Tuning an antibody against the chromophore lyase CpcT

The target is chromophore lyase CpcT/CpeT from Paulinella chromatophora: MSASLSQLVHQLSARFNNQQQAFDNPPLYAHIVVNCRPLVHLLPGSLLIEQSYAMDPLKPYRIRVLRAQTRDEKLIIFSYSLSDEQKYWGSVYEPERMLKIEEKDLQAIEGCNYIVRKKNSNFIGEVEPGCRCLVDRKGVTTYIVSKFELTNKGEMRTLDRGHNPVTHEQLWGSLGGVFEFNRTTDFSKEIPYDWIEEWKK

The starting binder is an antibody Fv: VH: QVQLVQSGSELKKPGASVKVSCKASGYTFTSYDMNWVRQAPGQGLEWMGWINPRTGDTTYAQGFTGRFVFSLDTSVSTAYLQISSLKAEDTAVYYCAREFWSGYEYFDYWGQGTLVTVSS VL: DIQLTQSPSFLSASVGDRVTITCRASQGIDYYLAWYQQKPGKAPKLLIYYASTLQSGVPSRFSGSGSGTEFTLTISSLQPEDFATYYCQQYNNWPTFGGGTKVEIK

Predicted complex (target, then binder):
């Protein structure tokens, strides 16, 4: 299990881009960049993730801290919001600014953790069941259905949808399309060896 | 909108072959694995295996590793199931089903089914 | 292979009844369970995945619960269009289906 956790964090530690998909399908898919980078000074498995439109990379539409851990022999990615998110926009491009993020700035997001399983060399993560990951978007509360797949070849596929908590009607997100990303920058060499040694115990 | 349209019913004699088609539309064909599911008359659902339309790689469930062959024509977004040396026990409805993701997942869209009847 | 046992195999119920169908797995499958509805002469239709998440367009009277080895599908108030056969399917590994539960009108 510790080898799988290390592999998961290595595969997450990258910049991802759906340029081919967006170029081939401009009315259907926005051009997105996802940066996921180790927060080396925080607890093992901590990653800063910024999701932005490619044309505006310093103004992410989503910024979070993730923490990959093993719990009860399962892989779980814990999700945290940052107090004062806008202060940290673009930090994923500036390691010195990333170092200013402290544990006290993290707020656990109830029901928004990902349960991850490994199939062969691929990881598949999905938000906790129970429709409990609530997000307000333009004054409307929705629960999130969110899923990702990572391959050891640097591919990532994602789906995010928001649903009405009472009627379960999809209110936003893709109706049937999956975002398909390729790895464009590798951050896995930034993973502290201390994390790897801690996971071996 | 996602659609899977299968070829029509077939009546065959034992020993013959049949090829069932499943034409996909409304999504990127190469992004989702295609599965085949069998349902004998009055019986439950039985997973037969899948084919990855990006790579052509196939996986067959136990019991389907011989006479059953999955194939593709990506130029027309169509998957095929070929059954050779047909036996009476091959009489069933055969469904194609789209897997939501590649690998082991659930099936979000199904073809209407193709009845294959094998009788002497 | 992971075997799924559904119970009951058959039930007769009236419109408005609360119906519960159970699916038991031969080994732990976490939350990787889906439920399908199949009407005579039709393909199966996905109702629920990930044990409890409703597929888009499925009425809220359908609900799923459970984890590990024990799962339930509940229809809170049976409607005329709900008379069908229901199947569970696991996807923790190679897909397998339960034997089905036929729900008939009384």
């Amino acid at each position: 299990m510790s080898a799988s956790l290390s592999q998961l964090v290595h595969q997450l530690s990258a910049r991802f881009n759906n340029q081919q998909q967006a170029f081939d399908n401009p009315p259907l898919y926005a051009h997105i960049v996802v940066n996921c980078r180790p927060l080396v000074h925080l607890l093992p498995g901590s990653l800063l993730i910024e999701q932005s439109y490619a044309m505006d990379p310093l103004k992410p539409y989503r910024i979070r801290v993730l923490r990959a851990q093993t719990r009860d022999e399962k892989l779980i990615i814990f999700s945290y919001s940052l107090s004062d998110e806008q202060k940290y926009w673009g930090s994923v491009y500036e390691p010195e600014r990333m170092l200013k993020i402290e544990e006290k700035d993290l707020q656990a997001i109830e029901g928004c953790n990902y349960i991850v399983r490994k199939k062969n060399s691929n990881f598949i993560g999905e938000v906790e069941p129970g429709c409990r990951c609530l997000v307000d978007r333009k004054g409307v509360t929705t629960y999130i259905v969110s899923k990702f797949e990572l391959t050891n070849k640097g591919e990532m596929r994602t789906l995010d949808r928001g649903h009405n908590p009472v009627t379960h009607e999809q209110l936003w997100g893709s109706l049937g399309g999956v975002f398909e990303f390729n790895r464009t920058t590798d951050f896995s060499k930034e993973i502290p060896y201390d994390w790897i040694e801690e996971w071996k115990k | 909108q996602v659609q899977l349209v299968q070829s029509g019913s077939e009546l065959k004699k034992p020993g013959a072959s049949v090829k069932v088609s499943c034409k996909a539309s409304g999504y990127t064909f190469t992004s989702y694995d295609m599965n085949w599911v069998r349902q004998a008359p009055g019986q439950g659902l039985e997973w037969m295996g899948w084919i990855n339309p990006r790579t052509g790689d196939t996986t067959y469930a136990q019991g389907f590793t011989g006479r059953f062959v999955f194939s593709l024509d990506t130029s027309v977004s169509t998957a095929y199931l070929q059954i050779s040396s047909l036996k009476a026990e091959d009489t069933a409805v055969y469904y194609c089903a789209r897997e939501f993701w590649s690998g082991y997942e659930y099936f979000d869209y199904w073809g209407q089914g193709t009845l294959v009847t094998v009788s002497s | 292979d992971i075997q799924l046992t559904q119970s009951p195999s058959f039930l007769s119920a009236s419109v408005g009844d609360r119906v519960t169908i159970t699916c038991r797995a031969s080994q732990g499958i976490d939350y990787y369970l889906a439920w399908y509805q199949q009407k005579p002469g039709k393909a199966p239709k996905l109702l629920i995945y990930y044990a409890s998440t409703l597929q888009s367009g499925v009425p809220s009277r359908f609900s799923g619960s459970g984890s590990g080895t024990e799962f339930t599908l509940t229809i809170s108030s049976l409607q005329p269009e709900d008379f069908a056969t229901y199947y569970c399917q696991q996807y923790n590994n190679w897909p397998t289906f339960g034997g089905g539960t036929k729900v008939e009108i009384k």

Numbering runs sequentially along each chain. Antibody residues are marked VH or VL, and unmarked residues belong to the target. Every complex here is a computed model, and every binding outcome is a prediction rather than a measurement.

The site lies across target strands and nearby loops, mixing charged R117, K147, E149 and R157 with nonpolar P129, L159 and V178. Initially, CDR-H3 sits around K147, while VL tyrosines cover R117 and P129.

Q: Are VH S102->D and VL Y91->Q together expected to enhance or reduce affinity?

A: They are expected to reduce it greatly. VH S102 in CDR-H3 hydrogen-bonds to E149, and VL Y91 in CDR-L3 rests against R117. The variant cannot be placed reliably, but an acid facing E149 and the missing ring are both plausible costs. The starting antibody remains the working design.

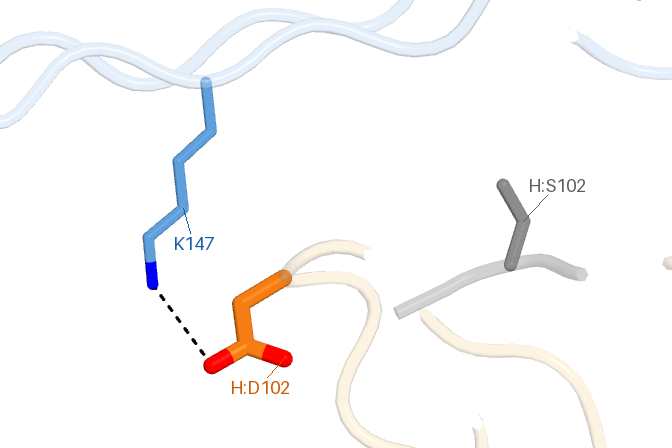
VH S102->D with target K147, the old binder overlaid on the new pose, with the old side chain gray, the new orange and the target residue blue. Throughout, dashed lines are the polar contacts of just the one model drawn; the discussion ignores those that don't recur across predictions.

Q: Does VH Y106->A leave the target bound more firmly than the working design does?

A: No, about as firmly, by prediction. This CDR-H3 tyrosine only grazes K147, and alanine makes no lasting contact, so the ring seems dispensable. VH Y104 also loses its backbone hydrogen bond to K119. The mutation is not kept.

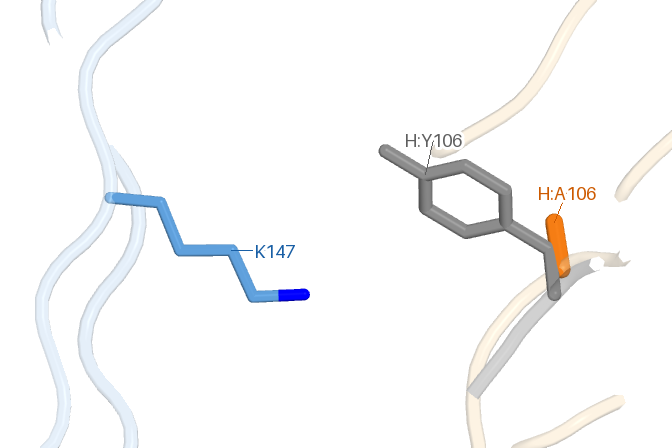
VH Y106->A with target K147.

Q: What is the impact of VH F100->D and VH Y106->D on binding strength?

A: Predicted strength decreases, and both are dropped. VH F100 lies against K147 and L159, and the variant has no dependable pose. Since the ring at VH 106 can go, losing phenylalanine is a likely cause, though either new charge could contribute.

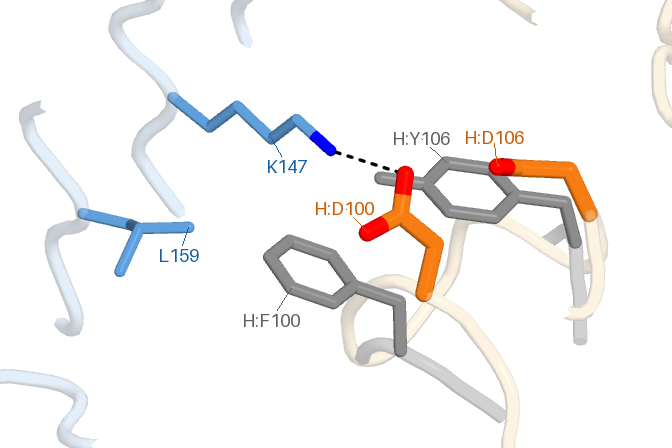
VH F100->D and VH Y106->D with target K147 and L159.

Q: What do VH S31->K and VH W101->L do to affinity?

A: They probably lower predicted affinity, so neither stays. In CDR-H1, lysine turns a hydrogen bond with E180 into a salt bridge. In CDR-H3, leucine reaches I124 but gives up tryptophan's contacts with F148, T158 and V178. The lost aromatic surface may outweigh the new charge pair.

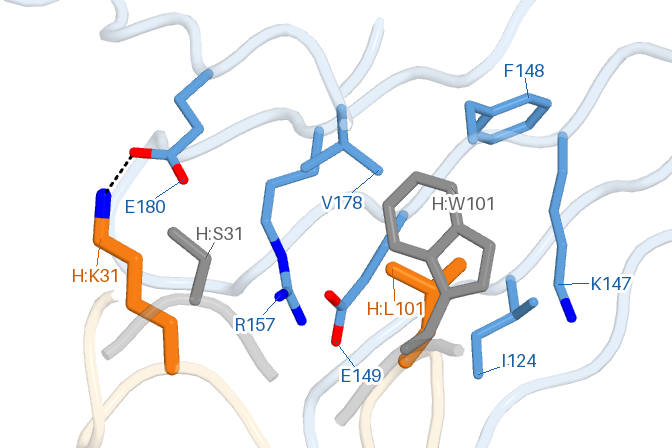
VH S31->K and VH W101->L with target I124, F148, V178 and E180.

Q: Should we expect VH E99->H and VH Y106->E to enhance or reduce affinity?

A: They are expected to enhance it, and both enter the working design. VH 99 has no stable target contact before or after, and VH 106 still only brushes K147. Nearby, VH F100 trades K147 and L159 for V178, and VH S102 gains a hydrogen bond to N122. The mutated residues' own contacts do not explain the gain, which may come from CDR-H3 settling differently.

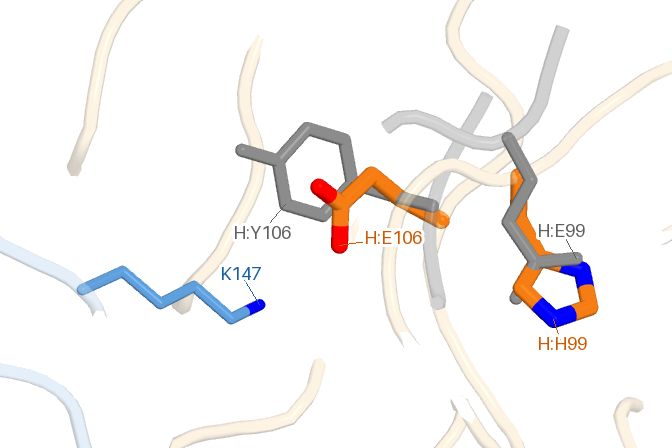
VH E99->H and VH Y106->E with target K147.

Q: Do VH W101->Y and VL Y50->H give a firmer hold on the target?

A: No, the modelled hold is much weaker, and both are discarded. VH W101 spreads over K147 to E149 and R157 to L159, while VL Y50 in CDR-L2 meets E126 and P129. Shrinking both rings may remove too much packing, but the new pose is too uncertain to tell which matters.

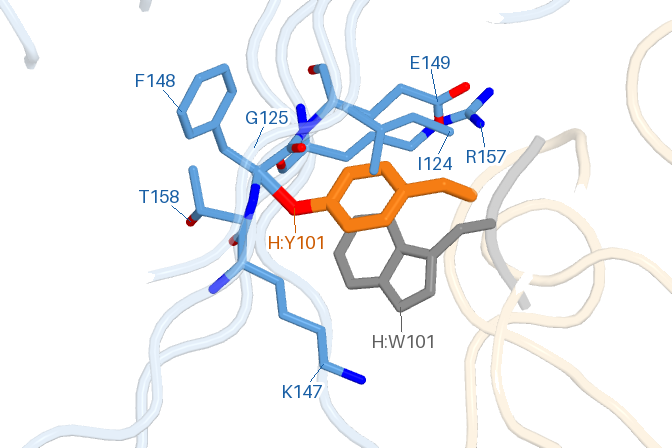
VH W101->Y with target K147, F148, E149 and R157.

Q: How do VH H99->G and VH S102->P affect binding strength?

A: Computed strength increases greatly, and both are carried forward. Glycine makes no lasting contact, and proline merely skims E149, giving up serine's hydrogen bonds to N122 and E149. The pose shifts, however: VH S31 and VH Y32 settle against V178, VH W101 lies over I124 to E126, and VH F100 meets F148 and R157. Flexible glycine and rigid proline plausibly act by reshaping CDR-H3.

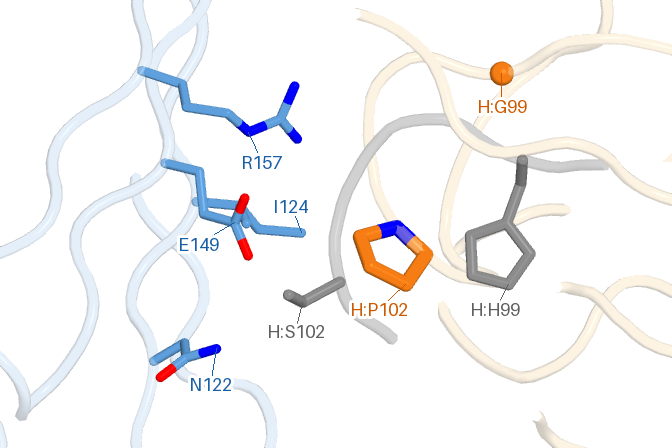
VH H99->G and VH S102->P with target N122, I124, E149 and R157.

Q: What does VH R54->Y do to affinity?

A: It sharply lowers predicted affinity, so arginine stays. This CDR-H2 residue presses against R157 despite their like charges, whereas tyrosine only grazes E155, R157 and E180. VH F100 also loses its grip on F148 and R157. Arginine may support the neighboring packing enough to outweigh any repulsion.

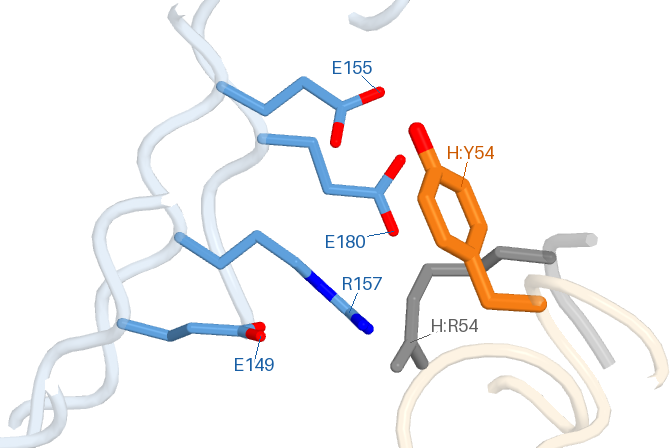
VH R54->Y with target E149, E155, R157 and E180.

Q: Are VH W101->Y and VH P102->A expected to be affinity-enhancing or affinity-reducing?

A: They are expected to be slightly enhancing, and both are kept. Tyrosine gives up tryptophan's hydrogen bond to the F148 backbone but bonds to N122 and the K119 backbone, with its ring against I124 and E149. Alanine has no persistent contact. A hydroxyl-bearing ring seems to suit this partly polar patch, although a looser loop could also help.

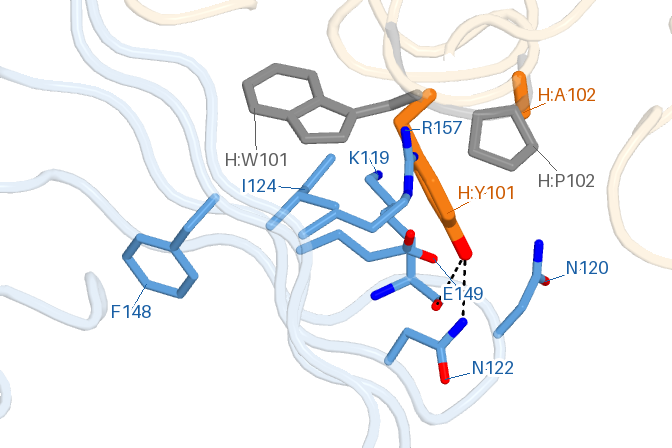
VH W101->Y and VH P102->A with target K119, N122, I124, F148 and E149.

Q: Is the target bound more firmly with VH A102->G, VH E105->Y and VH Y109->S?

A: Yes, slightly more firmly in the prediction, and all three join the working design. VH 105 exchanges a salt bridge with K147 for packing against I124, E126 and K147, plus a hydrogen bond to the G125 backbone. The other mutated positions make no stable contact, while VH R54 gains a salt bridge to E149. The new ring is a plausible contributor, though this variant does not isolate it.

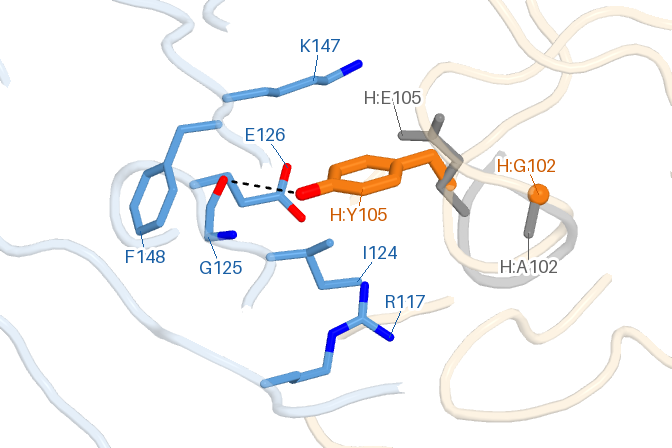
VH A102->G and VH E105->Y with target I124, G125, E126 and K147.

Q: What impact do VH F100->I, VH E106->W and VL Y91->W have on binding strength?

A: Predicted strength falls steeply, and none is retained. VH F100 now nestles among K147, F148, R157, L159 and V178, VH E106 forms a salt bridge with K147, and the VL Y91 backbone bonds to R117. With no trustworthy pose for the variant, lost packing, lost charge pairing and tryptophan crowding all remain possible.

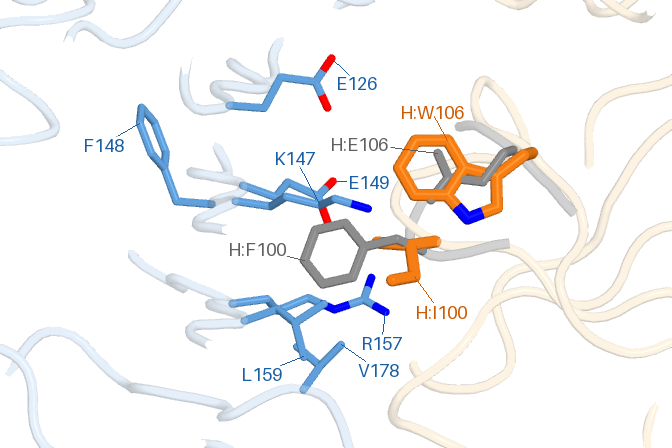
VH F100->I and VH E106->W with target K147, F148, R157, L159 and V178.

Q: What happens to affinity with VH Y101->K, VL Y32->D and VL N92->W?

A: Computed affinity drops a long way, so the working design stands. VH Y101 engages N122, I124 and E149, VL Y32 in CDR-L1 leans on R117, and the VL N92 backbone bonds to K119. The new contacts are unresolved. Seemingly complementary charges may be poor substitutes for rings, or the tryptophan may not fit.

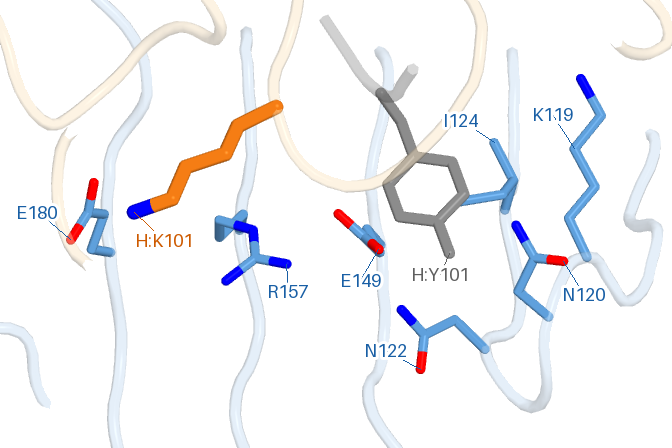
VH Y101->K with target K119, N122, I124 and E149.

Q: Would VH Y105->E, VL Y31->W and VL T53->R be expected to enhance or reduce affinity?

A: They are expected to reduce it slightly and are set aside. Glutamate restores the K147 salt bridge but loses tyrosine's packing and its bond to G125. In CDR-L1, tryptophan extends from P129 to K74 and I115. In CDR-L2, arginine keeps C131, reaches V145 and forms a salt bridge with E126. These additions apparently fail to offset the losses.

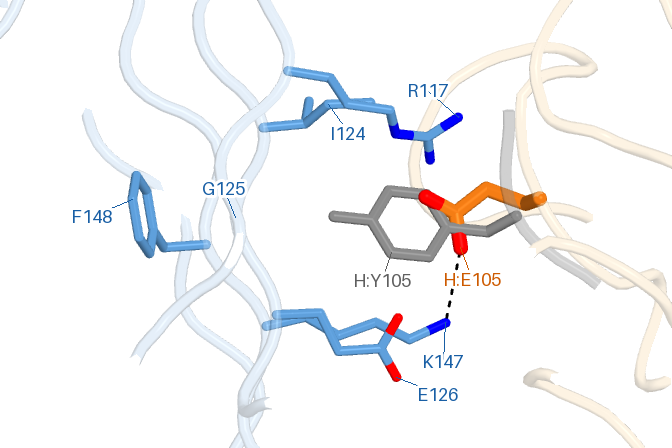
VH Y105->E with target I124, G125, E126 and K147.

Q: Do VL Y31->W and VL T53->R on their own leave the target more firmly bound?

A: No, predicted binding is about the same, and neither is adopted. Their added contacts recur, perhaps offset by losses elsewhere, including the hydrogen bond from VL S56 to E169. The previous variant differs only by VH Y105->E, suggesting a modest preference for tyrosine there.

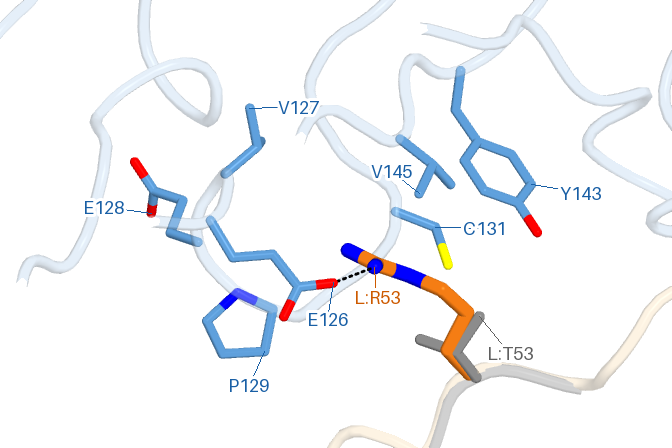
VL T53->R with target E126, C131 and V145.

The best design overall is the last working design: VH: QVQLVQSGSELKKPGASVKVSCKASGYTFTSYDMNWVRQAPGQGLEWMGWINPRTGDTTYAQGFTGRFVFSLDTSVSTAYLQISSLKAEDTAVYYCARGFYGGYYEFDSWGQGTLVTVSS VL: DIQLTQSPSFLSASVGDRVTITCRASQGIDYYLAWYQQKPGKAPKLLIYYASTLQSGVPSRFSGSGSGTEFTLTISSLQPEDFATYYCQQYNNWPTFGGGTKVEIK

It carries VH E99->G, VH W101->Y, VH S102->G, VH E105->Y, VH Y106->E and VH Y109->S, all in CDR-H3. Its interface is modelled with confidence, and its predicted binding is far better than the starting antibody's.

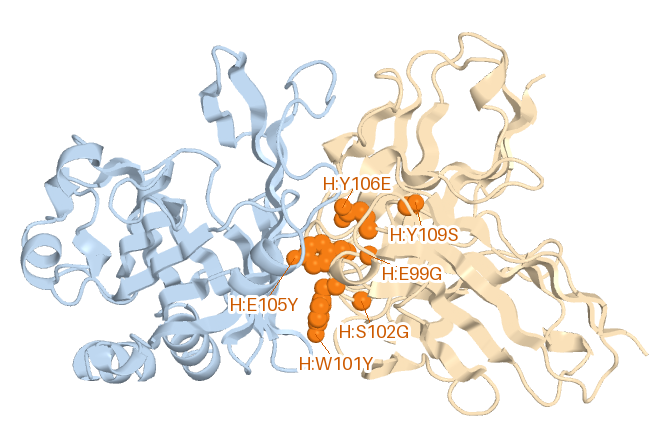
The final complex, with the target pale blue, the binder pale orange and side chains that differ from the start as orange spheres.

For this target, the predictions favor an aromatic CDR-H3: phenylalanine at VH 100 against F148, R157 and L159, and tyrosines at VH 101 and VH 105 that touch I124 while making hydrogen bonds. The favored loop also has glutamate at VH 106 paired with K147, and glycines at VH 99 and VH 102 that may help position the rings, although these all arrived alongside other mutations. Around it, the models favor keeping VH R54 beside E149 and R157, VL Y32 and VL Y91 at R117, and VL Y50 over E126 to P129.

They argue against tyrosine at VH 54, even though it removes a like-charge pairing, and against combinations that swap well-packed rings for charged or aliphatic side chains. Larger residues at VL 31 and VL 53 together add contacts without improving predicted binding.